# Nanobody interface review: an actinomycete barstar-domain protein

The target is a barstar (barnase inhibitor) domain-containing protein from Actinomycetes: MTDSALVVDLRGRRIETLDGFWDAVTGPCGLPAWFGRNLDAWSDTIDGRGISAVVDRHPTLAVHVDRTGLFAGDRRDARALAATFDGVRNRLFVHPVRVRRHP

The starting nanobody (VHH) is: EVQLLESGGGEVQPGGSLRLSCAASGFTISSSATHWYRQAPGKQREWVSTILSGGSPVYAESVKGRFTISRDNAKNTLYLQMSSLRAEDTAVYYCARYDLDLGGTWVWGQGTLVTVKP

The two are predicted to dock like this:
């Protein structure tokens, strides 16, 4: 196990749906071919562990995304995804975009 | 402490069936993914099947359609129903769970031997 976080930087990618999010994290997180592509599978992978050797090698996970697409506004599915990150070991950072925007 | 204890192995003829059990203690079986692995003589341990915390099963391609993973939450027990057994299924079968306490480690049972006689 390494001492550093697994940093998955997805800024600049178009992520419009949960399905797009699964596509984006598959490589960086070393998800197995049988990964179930749902929130329970994701929570098992990052929280419970024992699913991906890539994730398991790091004590913590940090995922960076832009506040666009799936992560713009207050979508129910985006809130459910965010809830899988505990904010301590597994963190999701939603970054403001270059164009002017307001809360 | 997390402990896992397999049982149900034995000798069977090709095409036969066995049900393996894995009694869990020290954690709730539904709180995380739990797994079956196997190790044939002279080979590396290989993944067989996983049941996710929510109950969804996944299988290695070599066993799909022949094996069924399940659990009984009231008994805190994981199962592997094996059918249409083949010689290449001969192995010691282990249940396993990743335990995040103490910095993350795999907890393995002692294994149960399944022998498919030619």
């Amino acid at each position: 196990m390494t001492d550093s976080a697994l940093v998955v930087d997805l800024r600049g990618r178009r992520i419009e749906t949960l399905d797009g999010f699964w596509d984006a994290v598959t490589g960086p997180c070393g998800l197995p071919a049988w990964f179930g592509r749902n929130l329970d599978a994701w929570s098992d992978t990052i929280d419970g562990r024992g699913i991906s050797a890539v994730v398991d090698r790091h004590p913590t996970l940090a995922v960076h995304v832009d506040r666009t697409g799936l992560f713009a506004g207050d979508r129910r599915d985006a809130r459910a995804l965010a809830a899988t990150f505990d904010g301590v070991r597994n963190r999701l950072f939603v970054h403001p975009v270059r164009v002017r925007r307001h809360p | 402490e997390v402990q896992l204890l397999e049982s149900g192995g034995g000798e069977v003829q090709p095409g036969g069936s066995l049900r393996l059990s894995c009694a869990a203690s020290g954690f709730t079986i539904s709180s995380s993914a739990t797994h079956w692995y196997r190790q044939a003589p002279g080979k590396q341990r290989e993944w067989v099947s996983t049941i996710l915390s929510g109950g969804s099963p996944v299988y290695a391609e070599s066993v799909k359609g022949r094996f069924t993973i399940s659990r009984d939450n009231a008994k805190n027990t994981l199962y592997l129903q094996m059918s249409s057994l083949r010689a290449e299924d001969t192995a010691v079968y282990y249940c396993a769970r990743y335990d995040l306490d103490l910095g993350g480690t795999w907890v393995w049972g002692q294994g149960t031997l399944v022998t498919v006689k030619p």

The site combines helical residues of the target, notably Ala41, Asp44 and Asp56, with loops carrying Trp34 and Arg49 to Ile51. At the start, the binder's framework Trp47 and CDR2 Val58 lie against target Trp34. Also in CDR2, Leu52 meets target Ala41 and Asp44, and Ser53 hydrogen-bonds to that aspartate. From CDR3, Tyr98, Leu100 and Trp106 together cover target Gly48, Arg49, Gly50 and Asp56.

Numbering is sequential along each chain and follows no antibody scheme. All structures and outcomes here are computed predictions, unverified by measurement. Each candidate is made from, and compared with, the best design so far, called the template.

## CDR3 and the target's Arg49 loop

The predicted outcome of Y98F for engagement of the target is a large improvement. Phe98 keeps the tyrosine's contacts with target Arg49, Gly50 and Asp56, while His35 in CDR1 gains a hydrogen bond to the Gly50 backbone. Removing the hydroxyl may let the ring and its neighbours settle better against the loop. This candidate becomes the template.

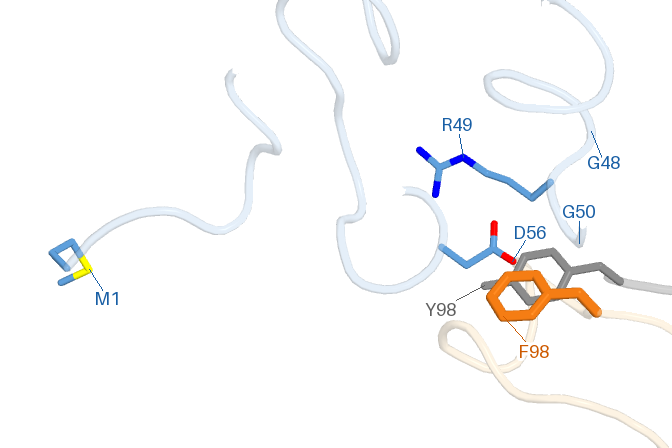
Y98F beside target Arg49, Gly50 and Asp56, with the old side chain gray, the new one orange and target residues blue. In every panel, a dashed line is a polar contact in that particular model; the text follows the consensus of the predictions, so the two can differ.

In silico, the L100Y variant's affinity declines sharply relative to the template. Leu100 lies against target Arg49 and Arg89 in the template, but with tyrosine there the nanobody has no reliable placement. A long, rigid ring probably fits this space less well than a compact aliphatic group.

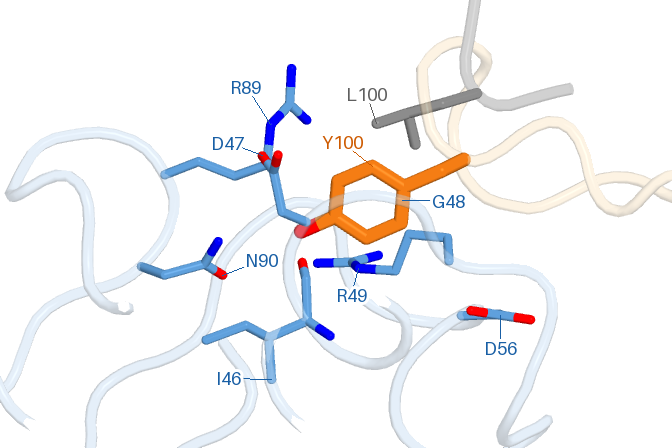
L100Y laid onto the template's pose, near target Gly48, Arg49 and Arg89.

If H35Y/S53H is tested, it should come out far behind the template. The substitutions replace His35, which hydrogen-bonds to the target's Gly50 backbone, and Ser53, which bonds to target Asp44, and no dependable complex emerges. Both new side chains are larger and could crowd these short polar contacts, though neither can be blamed alone.

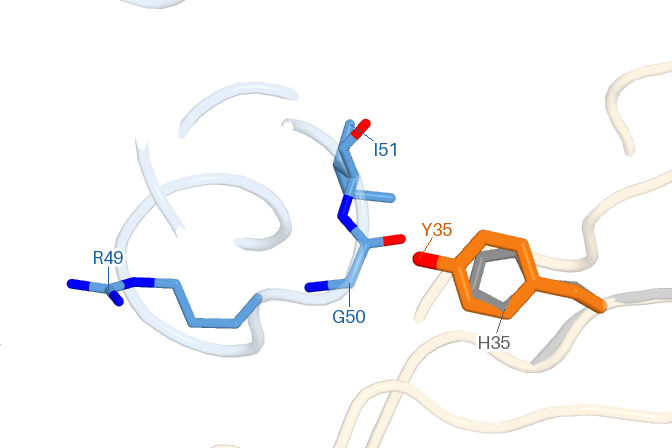
H35Y overlaid on the template's pose, beside target Arg49, Gly50 and Ile51.

If L100E/W106N goes ahead, the template is expected to remain much the better binder. Its Leu100 rests against target Arg49 and Arg89, and its Trp106 covers Gly50, whereas the candidate's binding mode is uncertain. Glutamate could in principle pair with the arginines, but any such attraction apparently fails to offset the lost nonpolar surface.

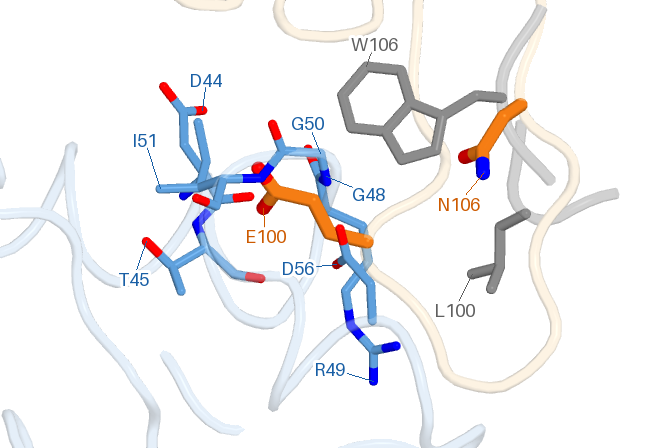
L100E/W106N placed on the template's pose, with target Gly48, Arg49, Gly50 and Asp56.

## The Asp44 helix and the rings over Gly50

For S53T, the modelled outcome is a loss of engagement. Threonine keeps both the backbone and side-chain hydrogen bonds that serine makes to target Asp44. The contacts do not explain why the added methyl group carries a cost, and the template keeps Ser53.

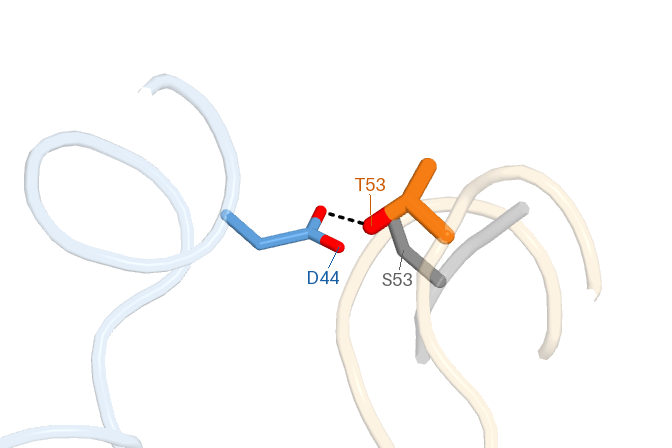
S53T beside target Asp44.

The computed affinity of the W106S variant falls far below the template's. The Trp106 indole lies over target Gly50, and with serine the complex is no longer well defined. Glycine leaves the backbone accessible to a broad, flat ring, and serine is probably too small to supply that cover.

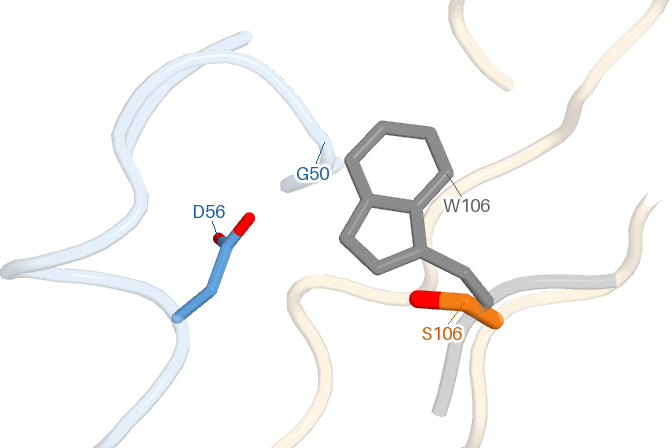
W106S superimposed on the template's pose, near target Gly50 and Asp56.

Put to the test, F98N should finish well behind the template. Phe98 spans target Arg49, Gly50 and Asp56, while the asparagine candidate finds no convincing fit. A short polar amide seems unable to replace the ring's surface across this stretch.

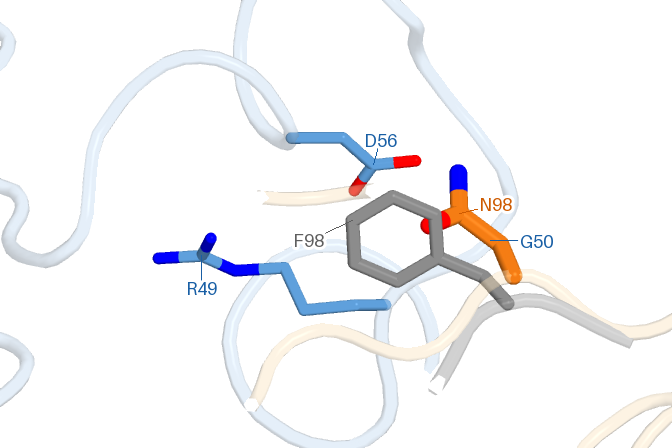
F98N laid onto the template's pose, facing target Arg49, Gly50 and Asp56.

With V58M/L100W/W106Y, the template is predicted to stay the better binder by a wide margin. In the template, Val58 meets target Trp34, Leu100 meets Arg49 and Arg89, and Trp106 meets Gly50. The replacements are still hydrophobic or aromatic, yet the candidate cannot be placed with confidence. Shape probably matters as well as chemical class, although the individual effects cannot be separated.

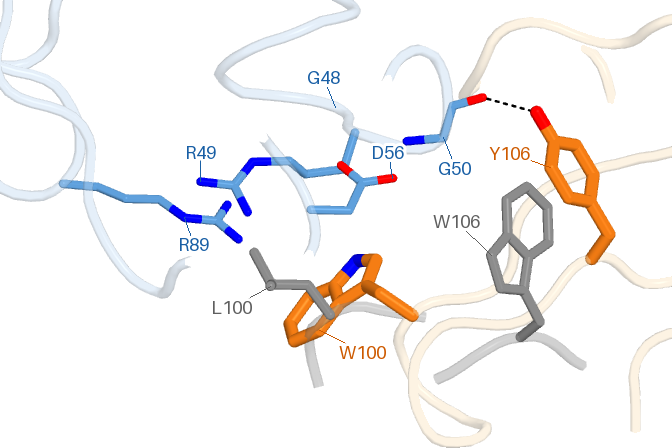
L100W/W106Y with target Arg49, Gly50, Asp56 and Arg89.

## CDR1 and the rim of the site

The predicted outcome of S32Y/S53T/V58G is improved engagement. In CDR1, Ser32 only grazes target Gly48, and Tyr32 has no persistent target contact. Thr53 keeps the hydrogen bonds to target Asp44 and now also presses against it. Gly58 gives up most of valine's contact with target Trp34, but binder Thr50 comes to rest on that ring, and His35 settles against target Gly50.

Since S53T alone is unfavorable, the gain presumably depends on one or both of its companions, perhaps because removing the valine allows closer seating. All three substitutions enter the template.

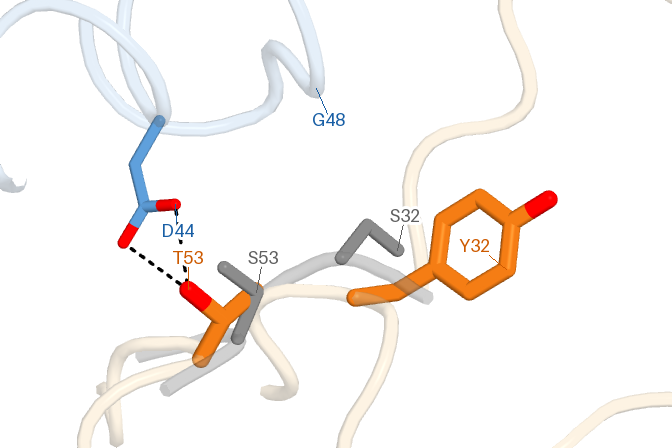
S32Y/S53T with target Asp44 and Gly48.

In silico, the A33P/G103K variant's affinity improves over the template. Ala33 in CDR1 only brushes target Arg49 and Ile51, whereas Pro33 nestles against Asp44, Gly48 and Ile51. Position 103 in CDR3 makes marginal contact with target Met1 before and after, and His35 loses its hydrogen bond to target Gly50 while staying against it. The proline ring filling space between helix and loop is a plausible explanation, but no candidate isolates it. Both substitutions are carried forward.

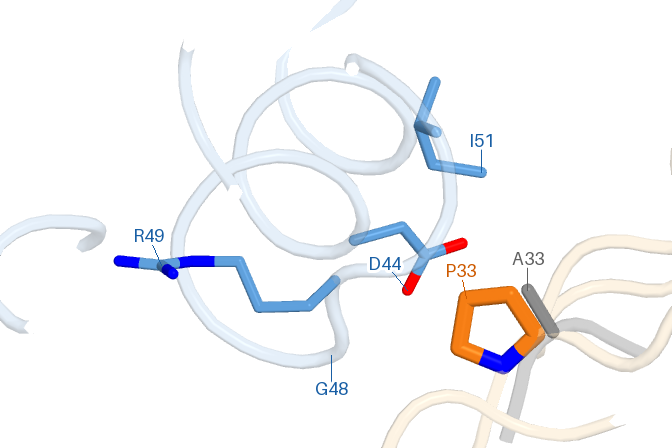
A33P among target Asp44, Gly48, Arg49 and Ile51.

If P33T/H35L/F98Y is tested, it should trail the template badly. It alters Pro33 at target Asp44, Gly48 and Ile51, along with His35 and Phe98, which both touch Gly50, and no trustworthy arrangement results. The return to Tyr98 undoes a favorable substitution and probably contributes, but its share is unknown.

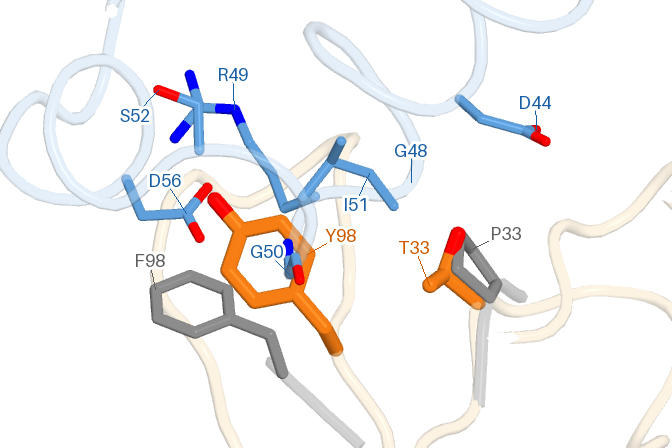
P33T/F98Y overlaid on the template's pose, with target Asp44, Gly48, Gly50, Ile51 and Asp56.

Should P33L/L100Y/K103N go ahead, the template is expected to bind far better. The candidate has no settled orientation after replacing Pro33, the peripheral Lys103, and Leu100, which now reaches target Met1 as well as Arg49 and Arg89. L100Y is damaging alone in an earlier template, so this result says little about the other two substitutions.

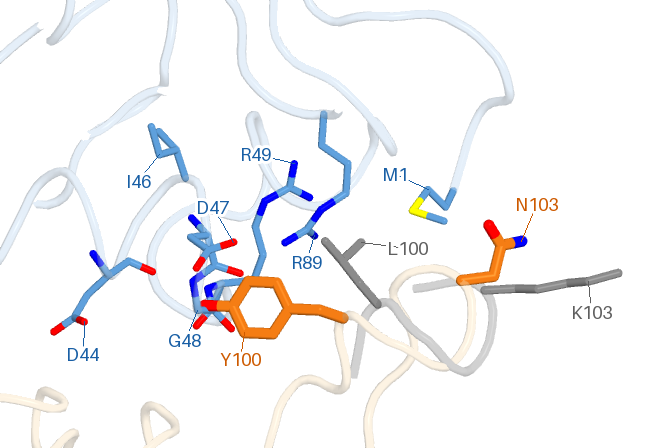
L100Y/K103N placed on the template's pose, near target Met1, Arg49 and Arg89.

The computed outcome of P33R/G58I/K103M is a large loss of engagement. No reliable complex is available to show the cause. Arginine may be too long for the niche that Pro33 occupies, despite the nearby charge of target Asp44, and isoleucine restores bulk beside target Trp34. Methionine replaces a lysine that scarcely reaches target Met1.

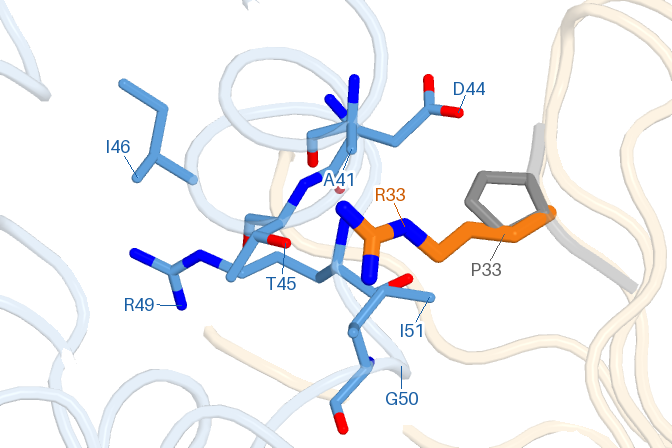
P33R superimposed on the template's pose, among target Ala41, Asp44, Arg49 and Ile51.

The modelled affinity of the P33S/H35N/K103D variant drops steeply relative to the template. Small polar groups replace the two CDR1 rings that lie against target Asp44, Gly48, Gly50 and Ile51, and the charge near target Met1 is reversed. The binding geometry becomes uncertain, possibly through lost CDR1 packing, though the charge may also matter.

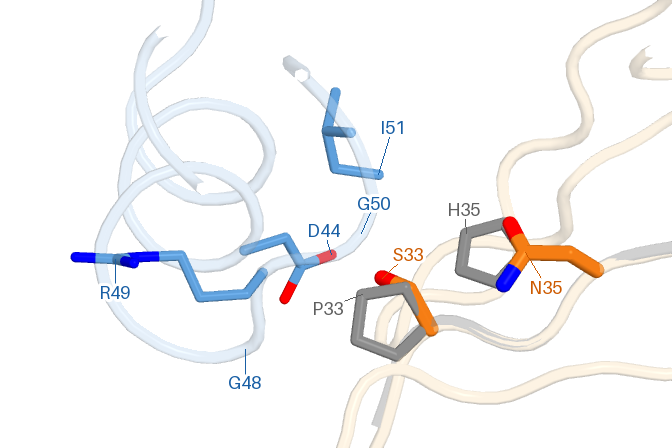
P33S/H35N laid onto the template's pose, with target Asp44, Gly48, Gly50 and Ile51.

## Across the site, from Trp34 to Asp56

If T53S/F98Y is tested, it should come out behind the template. Ser53 keeps the hydrogen bonds to target Asp44 but loses threonine's packing there. Tyr98 retains the ring contacts with target Arg49, Gly50 and Asp56 and adds a hydrogen bond to the Asp56 backbone. An extra bond need not be a net gain, since a hydroxyl must shed water to form it. The result agrees with the earlier preference for Phe98, although position 53 may contribute.

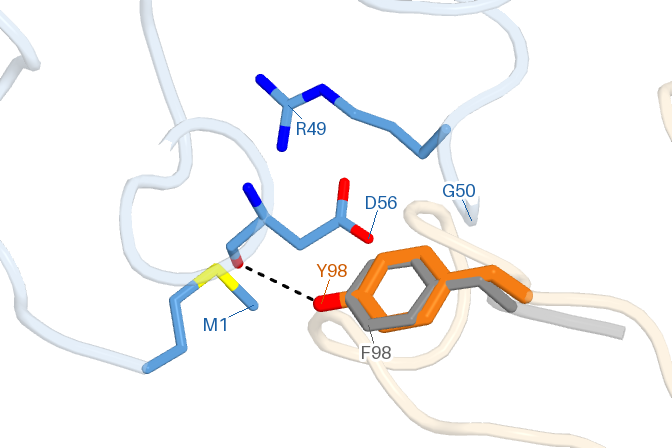
F98Y beside target Met1, Arg49, Gly50 and Asp56.

If T50K/T53D/F98K goes ahead, the template is predicted to remain by far the stronger binder. Charges replace Thr50 at target Trp34, Thr53 at Asp44 and Phe98 at the Arg49 loop, leaving no credible placement. Asp53 could repel target Asp44, and the lysines could be costly to bury, but these effects are not separated.

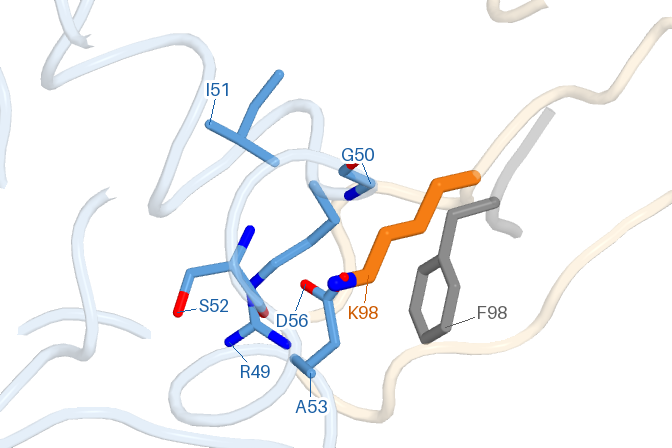
F98K overlaid on the template's pose, near target Arg49, Gly50 and Asp56.

For H35G, the predicted outcome is a large loss of engagement. His35 rests against target Gly50, and removing its side chain is enough to leave the complex poorly defined. Because this template already lacks the hydrogen bond to Gly50, histidine probably matters by filling space or supporting neighbouring binder residues.

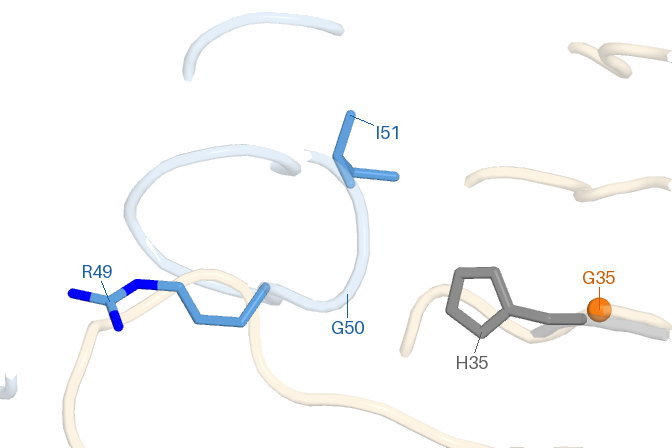
H35G placed on the template's pose, facing target Arg49, Gly50 and Ile51.

In silico, the L52W/W106N variant's affinity falls far short of the template's. Trp52 keeps leucine's contacts with target Trp34, Ala41, Asp44 and Ile51 and adds Phe35, Gly36 and Asp40. The nanobody shifts, with its Ser56 hydrogen-bonding to target Asp40 and its His35 moving from Gly50 to Trp34.

Meanwhile, Asn106 makes no lasting contact where tryptophan covers target Gly50, Pro33 leaves target Gly48, and Thr50 leaves Trp34. The new contacts apparently cannot compensate for the looser hold around Gly50, and the effect of Trp52 alone is unknown.

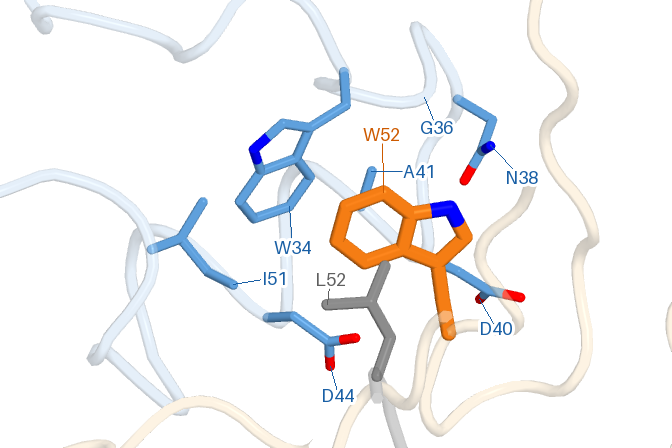
L52W among target Trp34, Gly36, Asp40, Ala41, Asp44 and Ile51.

In a test, T53S/F98R should land far behind the template. Ser53 still hydrogen-bonds to target Asp44, without threonine's packing. Arg98 stays against target Arg49 and Asp56 and forms a salt bridge with the latter, but loses Gly50. The binder shifts, and its Leu100 parts from target Met1, Arg49 and Arg89. The ion pair seems a poor exchange for this much CDR3 packing.

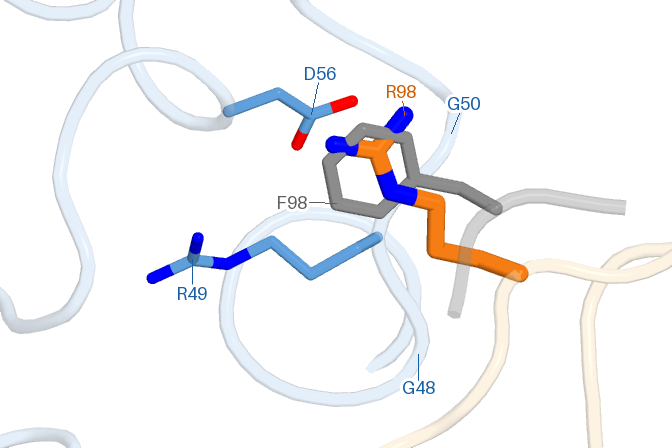
F98R with target Gly48, Arg49, Gly50 and Asp56.

## The interface as a whole

The best design of the series carries S32Y/A33P/S53T/V58G/Y98F/G103K. It is predicted to bind far better than the start, with a confidently modelled interface.

Its sequence is: EVQLLESGGGEVQPGGSLRLSCAASGFTISSYPTHWYRQAPGKQREWVSTILTGGSPGYAESVKGRFTISRDNAKNTLYLQMSSLRAEDTAVYYCARFDLDLKGTWVWGQGTLVTVKP

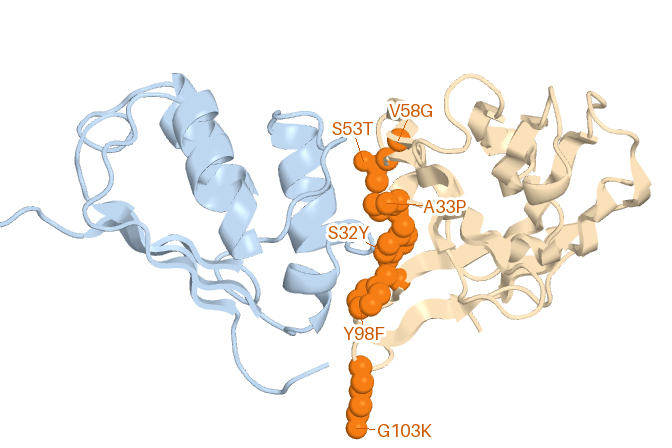
The whole final complex, with the target pale blue, the binder pale orange and side chains that differ from the start as orange spheres.

The predictions favor close, largely nonpolar cover of the target from Gly48 to Ile51. The clearest evidence, from single substitutions, supports a phenyl ring without a hydroxyl at binder position 98, a compact leucine at 100, a broad tryptophan at 106 and retention of histidine at 35. Proline at 33 fits between helix and loop, though its benefit is seen only together with Lys103.

At target Asp44, the favored designs use a small hydroxyl side chain at binder position 53, with threonine coming out ahead only alongside Tyr32 and Gly58. Binder Trp47, Thr50 and Leu52 supply uncharged packing around target Trp34, although none is varied alone.

The predictions disfavor small polar replacements for the CDR3 rings, bulky aromatics at position 100, and combinations that put charges into the packed centre. They also give no reward for extra hydrogen bonds or salt bridges that come at the cost of the fit around target Gly50.